# Designing a minibinder for an Enterococcus Mga-family protein

The target is an Enterococcus protein containing a helix-turn-helix domain of the M protein trans-acting positive regulator (Mga) type. The sequence shown may cover only one domain.

Target sequence: MNVKGKRMMLDNLLESKVRNKVLIFMILFNNNVLHLDKMSTYLNISDVYLKYLVTELNQLLQGKARIQFQKNKHLKLIMAKNVNYLEIIHQIYGESIIL

Starting binder, 81 residues: SERRREADRYLAILRRLVASLTGNASRALRAAAKDVLRNQIAHYREELERVRASGDADPSDIRVLEETIEELERLVEEIPD

A model of the two together, with the target as the first chain:
């Protein structure tokens, strides 16, 4: 695979991963809490991969927001006070730019 | 002008997100994404009303909010059922 083809494939993989992270945040912001299986079904990914993405989100958003794994397989978004929703979206998207 | 730059960055992210939903995204994910965008539209309409009521509103800020709402509405319509 040449450099151009490798770059396009890498861009597609990062786009999907970043897309899923943005969607996880936006859906939880809209609903506050959601069953883990419902989220994994929405995104068409495994529970294992969903947990991995949530772990990466929590590392990225440390100090601004956190997604808790609650009992009964629920995900709950906790936002710090005065945190700007758009700032979080930009931060998640900025991860893709950095590569 | 800072409000316009922030809006442009946000909408660019959302355009890429919506484009990705036309492919292999499930019907349930598409519906969830529409609900998220509609909630954002409602939020921006409330902000627009607040800015208009302030009495000292900058016309350029009003225009940015109006254009953001219009683009969000267009993005909702782009997501297939």
């Amino acid at each position: 695979m040449n450099v151009k083809g490798k770059r396009m494939m890498l861009d597609n993989l990062l786009e999907s991963k970043v897309r899923n992270k943005v969607l996880i945040f936006m859906i939880l912001f809209n609903n506050n809490v959601l069953h883990l299986d419902k989220m994994s079904t929405y995104l068409n990914i495994s529970d294992v991969y969903l947990k991995y993405l949530v772990t990466e989100l929590n590392q990225l958003l440390q100090g601004k927001a956190r997604i808790q794994f609650q009992k009964n397989k629920h995900l709950k978004l906790i936002m710090a006070k005065n945190v700007n929703y758009l700032e979080i979206i930009h931060q998640i998207y900025g991860e893709s730019i950095i590569l | 002008s800072e409000r316009r730059r922030e809006a442009d960055r946000y909408l660019a992210i959302l355009r890429r997100l919506v484009a990705s939903l036309t492919g292999n995204a499930s019907r349930a994910l598409r519906a969830a994404a529409k609900d998220v965008l509609r909630n954002q539209i409602a939020h921006y309409r409330e902000e627009l009303e607040r800015v208009r009521a302030s009495g000292d509103a900058d016309p350029s800020d009003i225009r940015v909010l109006e254009e953001t709402i219009e683009e969000l509405e267009r993005l909702v319509e782009e997501i297939p059922d």

The site is mostly helical. It includes the target's Glu15, Arg19 and Leu23, then Met26, Ile27 and Asn30, then Tyr42, and a patch formed by Tyr85, Leu86, Ile89, His90 and Tyr93. The binder meets it with its first two helices and the loop between them.

All structures and effects described here come from computer prediction, not from measurement. Each round starts from the best design so far.

## Round 1: V36F

What happens with V36F, in the binder's second helix?

It is predicted to destabilize the complex severely. Val36 rests against the target's Met26, Ile27 and Asn30, whereas the phenylalanine variant cannot be placed reliably. The ring is probably too large for the space that valine fills. Val36 stays.

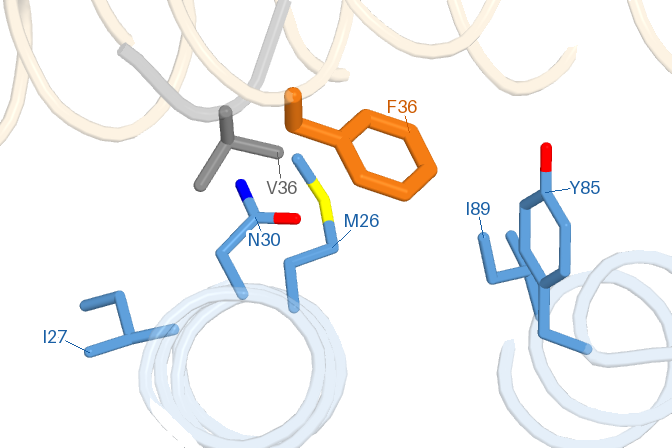
V36F near target Met26, Ile27 and Asn30, with the old side chain in gray, the new one in orange and the target's residues in blue. These views use one predicted model apiece and draw its polar contacts as dashes; the text counts only contacts that most of the models share.

## Round 2: Y10L and Q40S

How does the design fare with Y10L in the first helix and Q40S in the second?

The modelled interface deteriorates sharply, and neither replacement is kept. Binder Tyr10 lies against target Tyr85 and Leu86, while leucine touches Leu86 and Ile89 instead. Binder Gln40 also leans on Tyr85, which serine only grazes. Both replacements thus withdraw from the same ring, a plausible cause of the loss, though their shares cannot be separated.

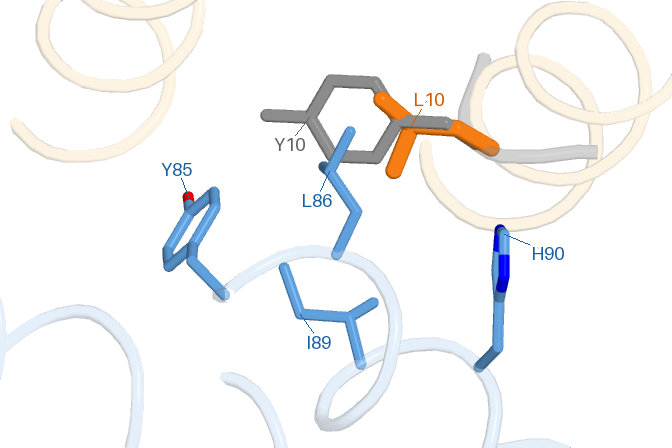
Y10L beside target Tyr85, Leu86, Ile89 and His90.

## Round 3: I13N and L17N

What do I13N and L17N do to the first helix?

The variant is expected to be a much weaker binder and is dropped. Binder Ile13 sits against target Ile89, His90 and Tyr93, and Leu17 against Arg19 and Leu23. With two asparagines, no dependable binding arrangement emerges. Polar amides probably suit this largely hydrophobic packing poorly, but either one could be responsible.

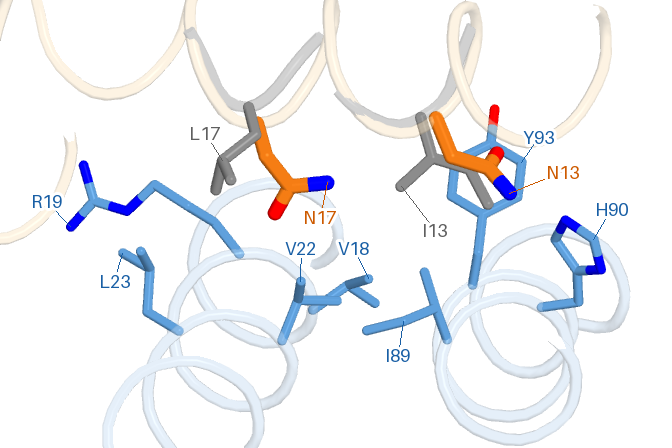
I13N and L17N laid onto the earlier design's pose, near target Arg19, Leu23, Ile89, His90 and Tyr93.

## Round 4: Q40R

What is the effect of Q40R, in the second helix?

It is predicted to be beneficial, and this variant becomes the best design so far. Arginine contacts target Tyr85 just as glutamine does, while the salt bridge from binder Arg16 to target Glu15 disappears. These contacts do not explain the gain. Arginine's long chain and flat, positive tip may simply sit better against an aromatic ring.

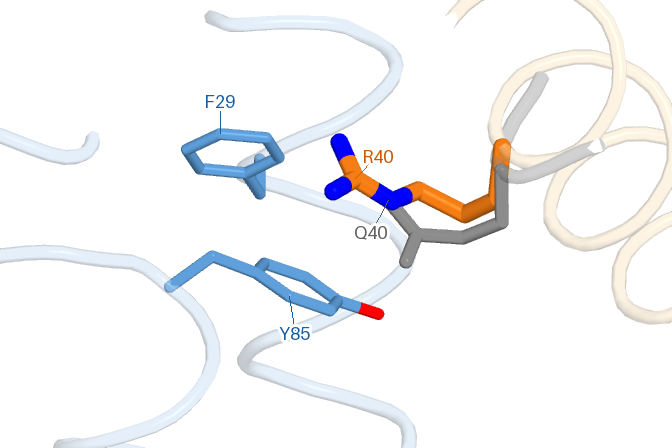
Q40R beside target Phe29 and Tyr85.

## Round 5: L14A and A25M

What follows from L14A in the first helix together with A25M in the loop?

The pair is predicted to destabilize the complex and is not kept. Binder Leu14 touches target Met26, but alanine holds no lasting contact. Met25 settles against target Arg19, which Ala25 hardly reaches. Elsewhere, the Arg16 salt bridge returns, but binder Ile13 and Arg16 lose target Tyr93, and Leu29 loses Tyr42. The lost packing may outweigh the gains, although neither replacement is tested alone.

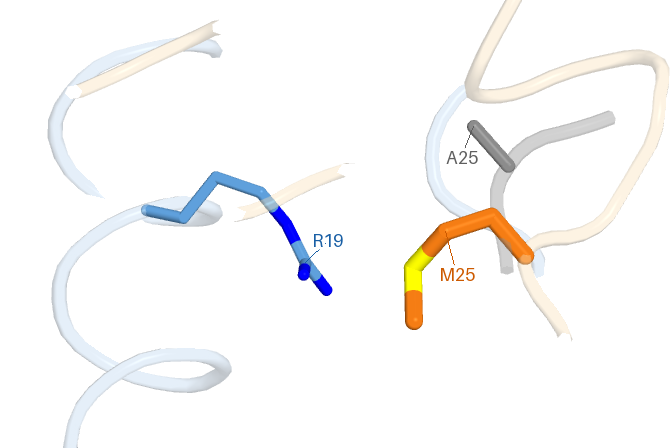
A25M beside target Arg19.

## Round 6: R9M and A28E

How does the binder respond to R9M in the first helix and A28E in the second?

Together they are predicted to be neutral, so the best design so far is unchanged. Met9 makes fuller contact with target His90 than Arg9 does, but binder Ile13 loses its own contact there. Glu28 lies against target Tyr42, as alanine does. Both positions may be tolerant, or the two effects may cancel.

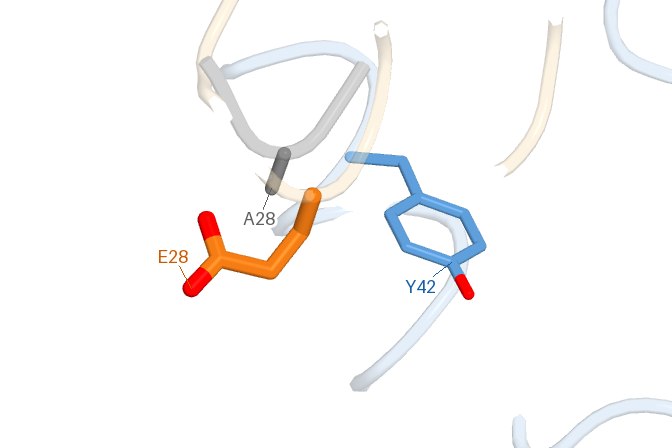
A28E beside target Tyr42.

## Round 7: N39L

What does N39L do in the second helix?

It is predicted to be strongly deleterious, so Asn39 stays. The binder's asparagine both touches target Asn30 and forms a hydrogen bond with it. Leucine is similar in size and keeps the contact, but cannot make the bond. Binder Ala28 and Leu29 also lose target Tyr42, suggesting that the bond helps hold the helix in position.

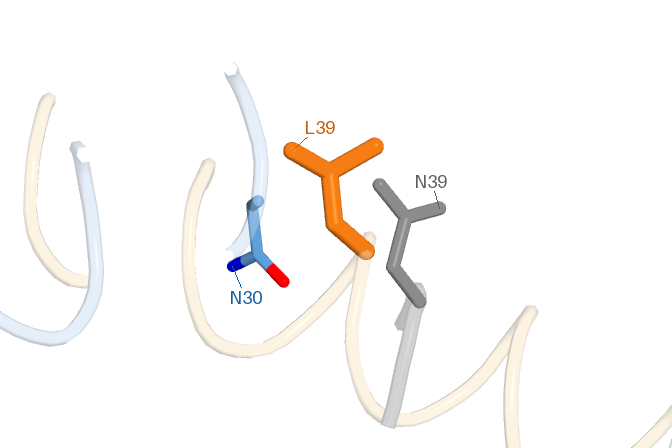
N39L beside target Asn30.

## Round 8: R9M and L29R

What if R9M is combined with L29R in the second helix?

The complex is predicted to be greatly destabilized, and the pair is discarded. Binder Arg9 only skims target His90, whereas Leu29 nestles against Leu23, Tyr42 and Leu43. The variant has no trustworthy placement. Since R9M is part of a neutral pair in round 6, suspicion falls on putting a charge into leucine's hydrophobic seat.

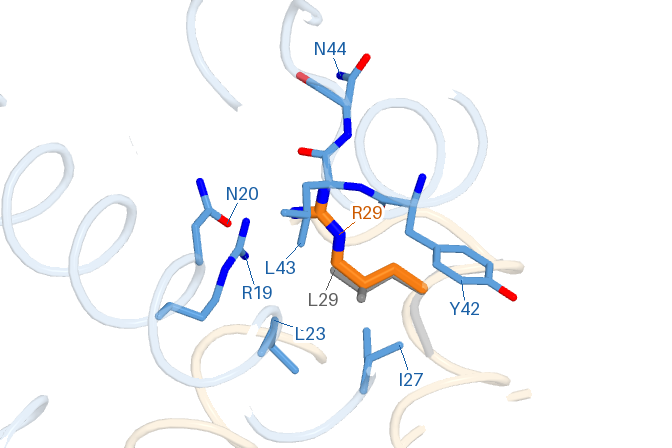
L29R laid onto the earlier design's pose, near target Leu23, Ile27, Tyr42 and Leu43.

## Round 9: L29W

How does L29W fare at the same position?

A far weaker binder is expected, and Leu29 is retained. Leucine's contacts with target Leu23, Tyr42 and Leu43 give way to an uncertain binding arrangement. Hydrophobicity alone seems insufficient here, and tryptophan's double ring probably does not fit.

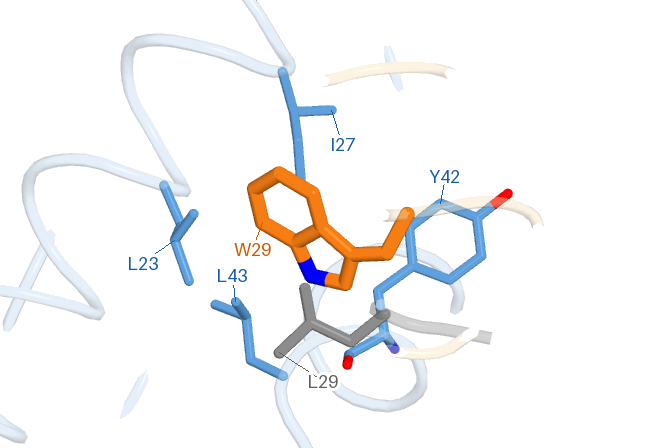
L29W among target Leu23, Ile27, Tyr42 and Leu43.

## Round 10: I13V

What comes of I13V, in the first helix?

The modelled interface deteriorates, and Ile13 stays. Valine, one carbon smaller, still reaches target Ile89 and Tyr93 but loses His90. A new hydrogen bond between binder Glu6 and target Asn84 does not compensate. Isoleucine likely fills this patch more completely.

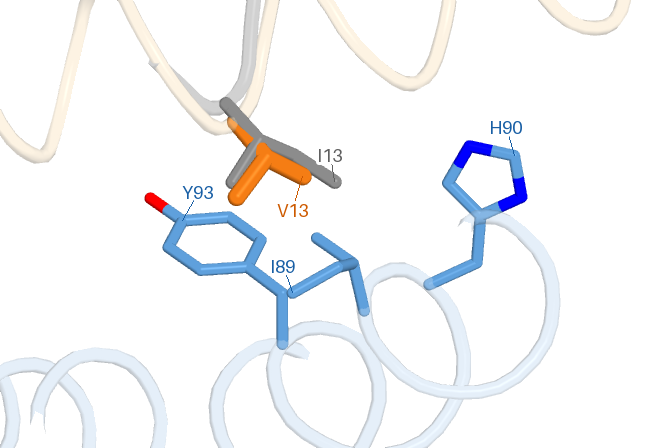
I13V beside target Ile89, His90 and Tyr93.

## Round 11: S26N

What is the effect of S26N, in the loop between the helices?

This replacement is predicted to stabilize the complex and joins Q40R in the best design so far. Binder Ser26 by now only brushes target Tyr42, while asparagine forms hydrogen bonds to the backbone of both Thr41 and Tyr42. Its longer reach and amide group probably anchor the loop better.

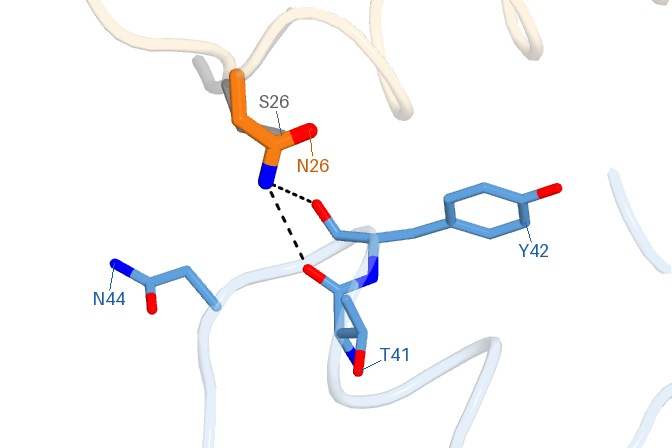
S26N near target Thr41, Tyr42 and Asn44.

## Round 12: L29V

What happens with L29V, in the second helix?

It is predicted to be highly deleterious and is left behind. Binder Leu29 touches target Leu23 and Tyr42 in this design, but the valine variant finds no convincing placement. Valine is shorter and less favorable in helices. With tryptophan also faring badly, the position appears to need leucine's particular size and shape.

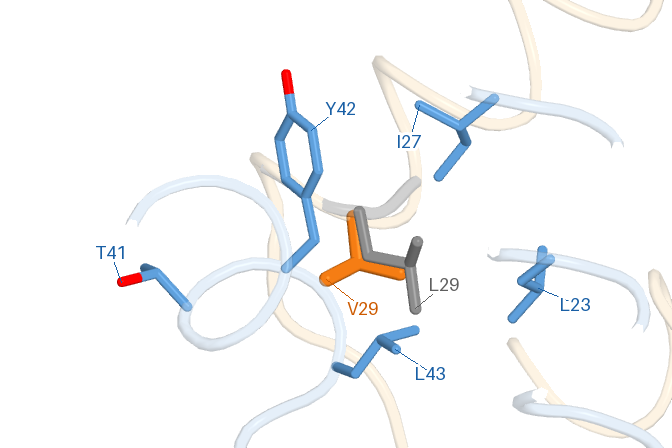
L29V laid onto the earlier design's pose, near target Leu23, Ile27, Tyr42 and Leu43.

## Round 13: A28I

What does A28I do, one position earlier in that helix?

The modelled interface deteriorates greatly, so Ala28 remains. Both side chains touch target Tyr42, and binder Leu17 trades target Val22 for Arg19. This hardly explains so large a loss. Size alone is an unlikely cause, given the neutral pair containing Glu28, but isoleucine's branching close to the backbone may be awkward here.

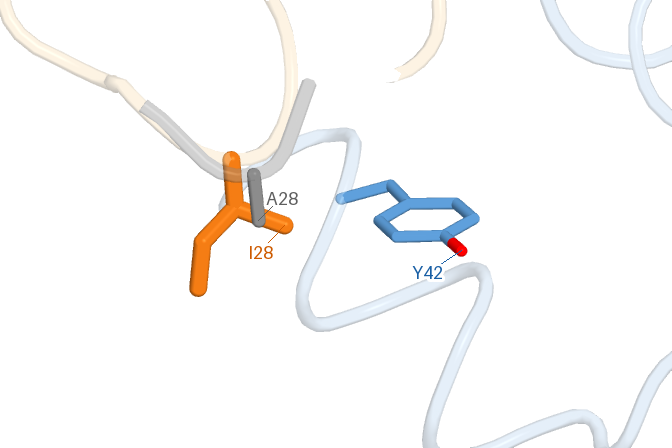
A28I beside target Tyr42.

## Round 14: S20E and A32M

How does the design fare with S20E in the first helix and A32M in the second?

It is expected to be a stronger binder, and both replacements enter the best design so far. Binder Ser20 has little contact with target Arg19, whereas glutamate forms a salt bridge to it, despite lying near the like-charged Glu15. Binder Ala32 touches only target Tyr42, while flexible methionine also reaches Ile27 and Asn31. Some packing by binder Ile13 and Leu17 is lost. The salt bridge, the wider contact or both could account for the gain.

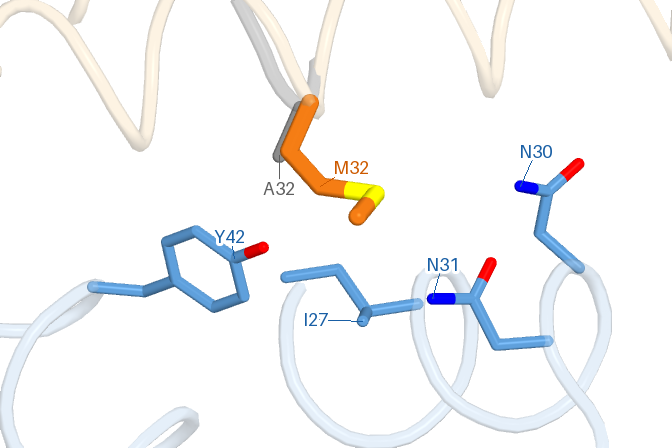
A32M among target Ile27, Asn30, Asn31 and Tyr42.

## Round 15: R40H

What follows from R40H, in the second helix?

It is predicted to destabilize the complex heavily, and Arg40 is kept. Arginine lies against target Tyr85, but with histidine the binder's position becomes uncertain. A short, rigid ring probably cannot reproduce the contact that the flexible arginine and glutamine make.

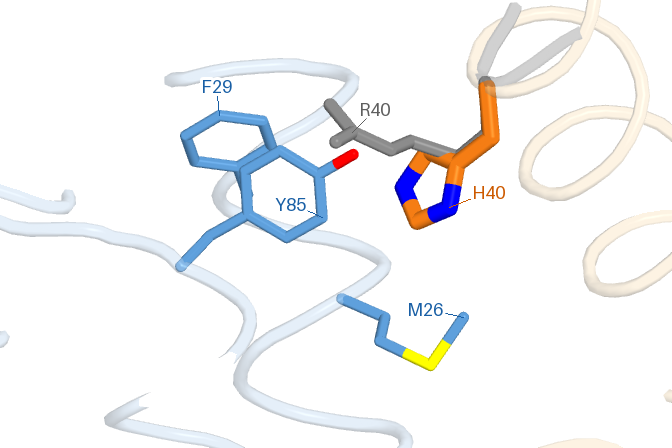
R40H near target Met26, Phe29 and Tyr85.

## Round 16: R40D

And what does R40D do at that position?

This variant is expected to bind far more weakly and is not kept. Arginine's contact with target Tyr85 gives way to a complex that cannot be modelled with confidence. Aspartate is short and negative, and either property could be a poor match for the ring.

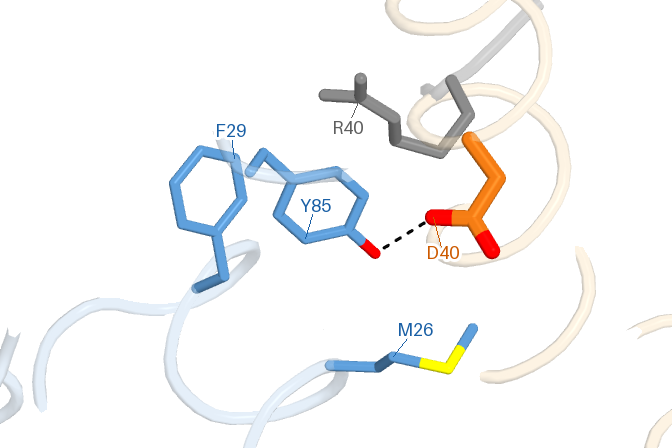
R40D near target Met26, Phe29 and Tyr85.

## What the target wants from a binder

The best design overall comes from round 14 and carries S20E, S26N, A32M and Q40R. Its interface is modelled with confidence, and it is predicted to bind far better than the starting design.

Final sequence: SERRREADRYLAILRRLVAELTGNANRALRAMAKDVLRNRIAHYREELERVRASGDADPSDIRVLEETIEELERLVEEIPD

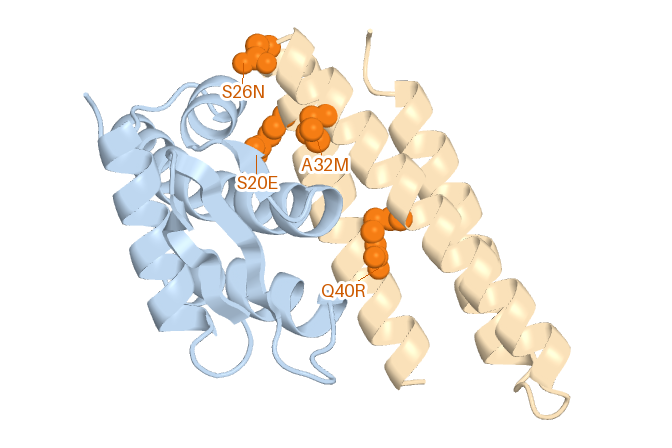
The final complex, with the target in pale blue, the binder in pale orange and side chains that differ from the start as orange spheres.

The predictions favor closely fitted hydrophobic side chains at the heart of the interface: binder Ile13 against target Ile89 and Tyr93, Leu29 against Tyr42, and Val36 against Met26 and Ile27. Binder Tyr10, Leu14 and Leu17 also seem worth keeping, though each is changed only as part of a pair.

Around this core, they favor amides at binder positions 26 and 39, bonding to the target's Thr41 and Tyr42 backbone and to Asn30, and a long arginine at 40 against Tyr85. Glu20 facing target Arg19 and Met32 reaching Ile27 are favored as a pair.

They disfavor bulky rings at binder positions 29 and 36, shrinking 13 or 29 to valine, isoleucine at 28, leucine at 39, and histidine or aspartate at 40. Polar or charged side chains at 13, 17 and 29 also look risky, on the evidence of paired replacements.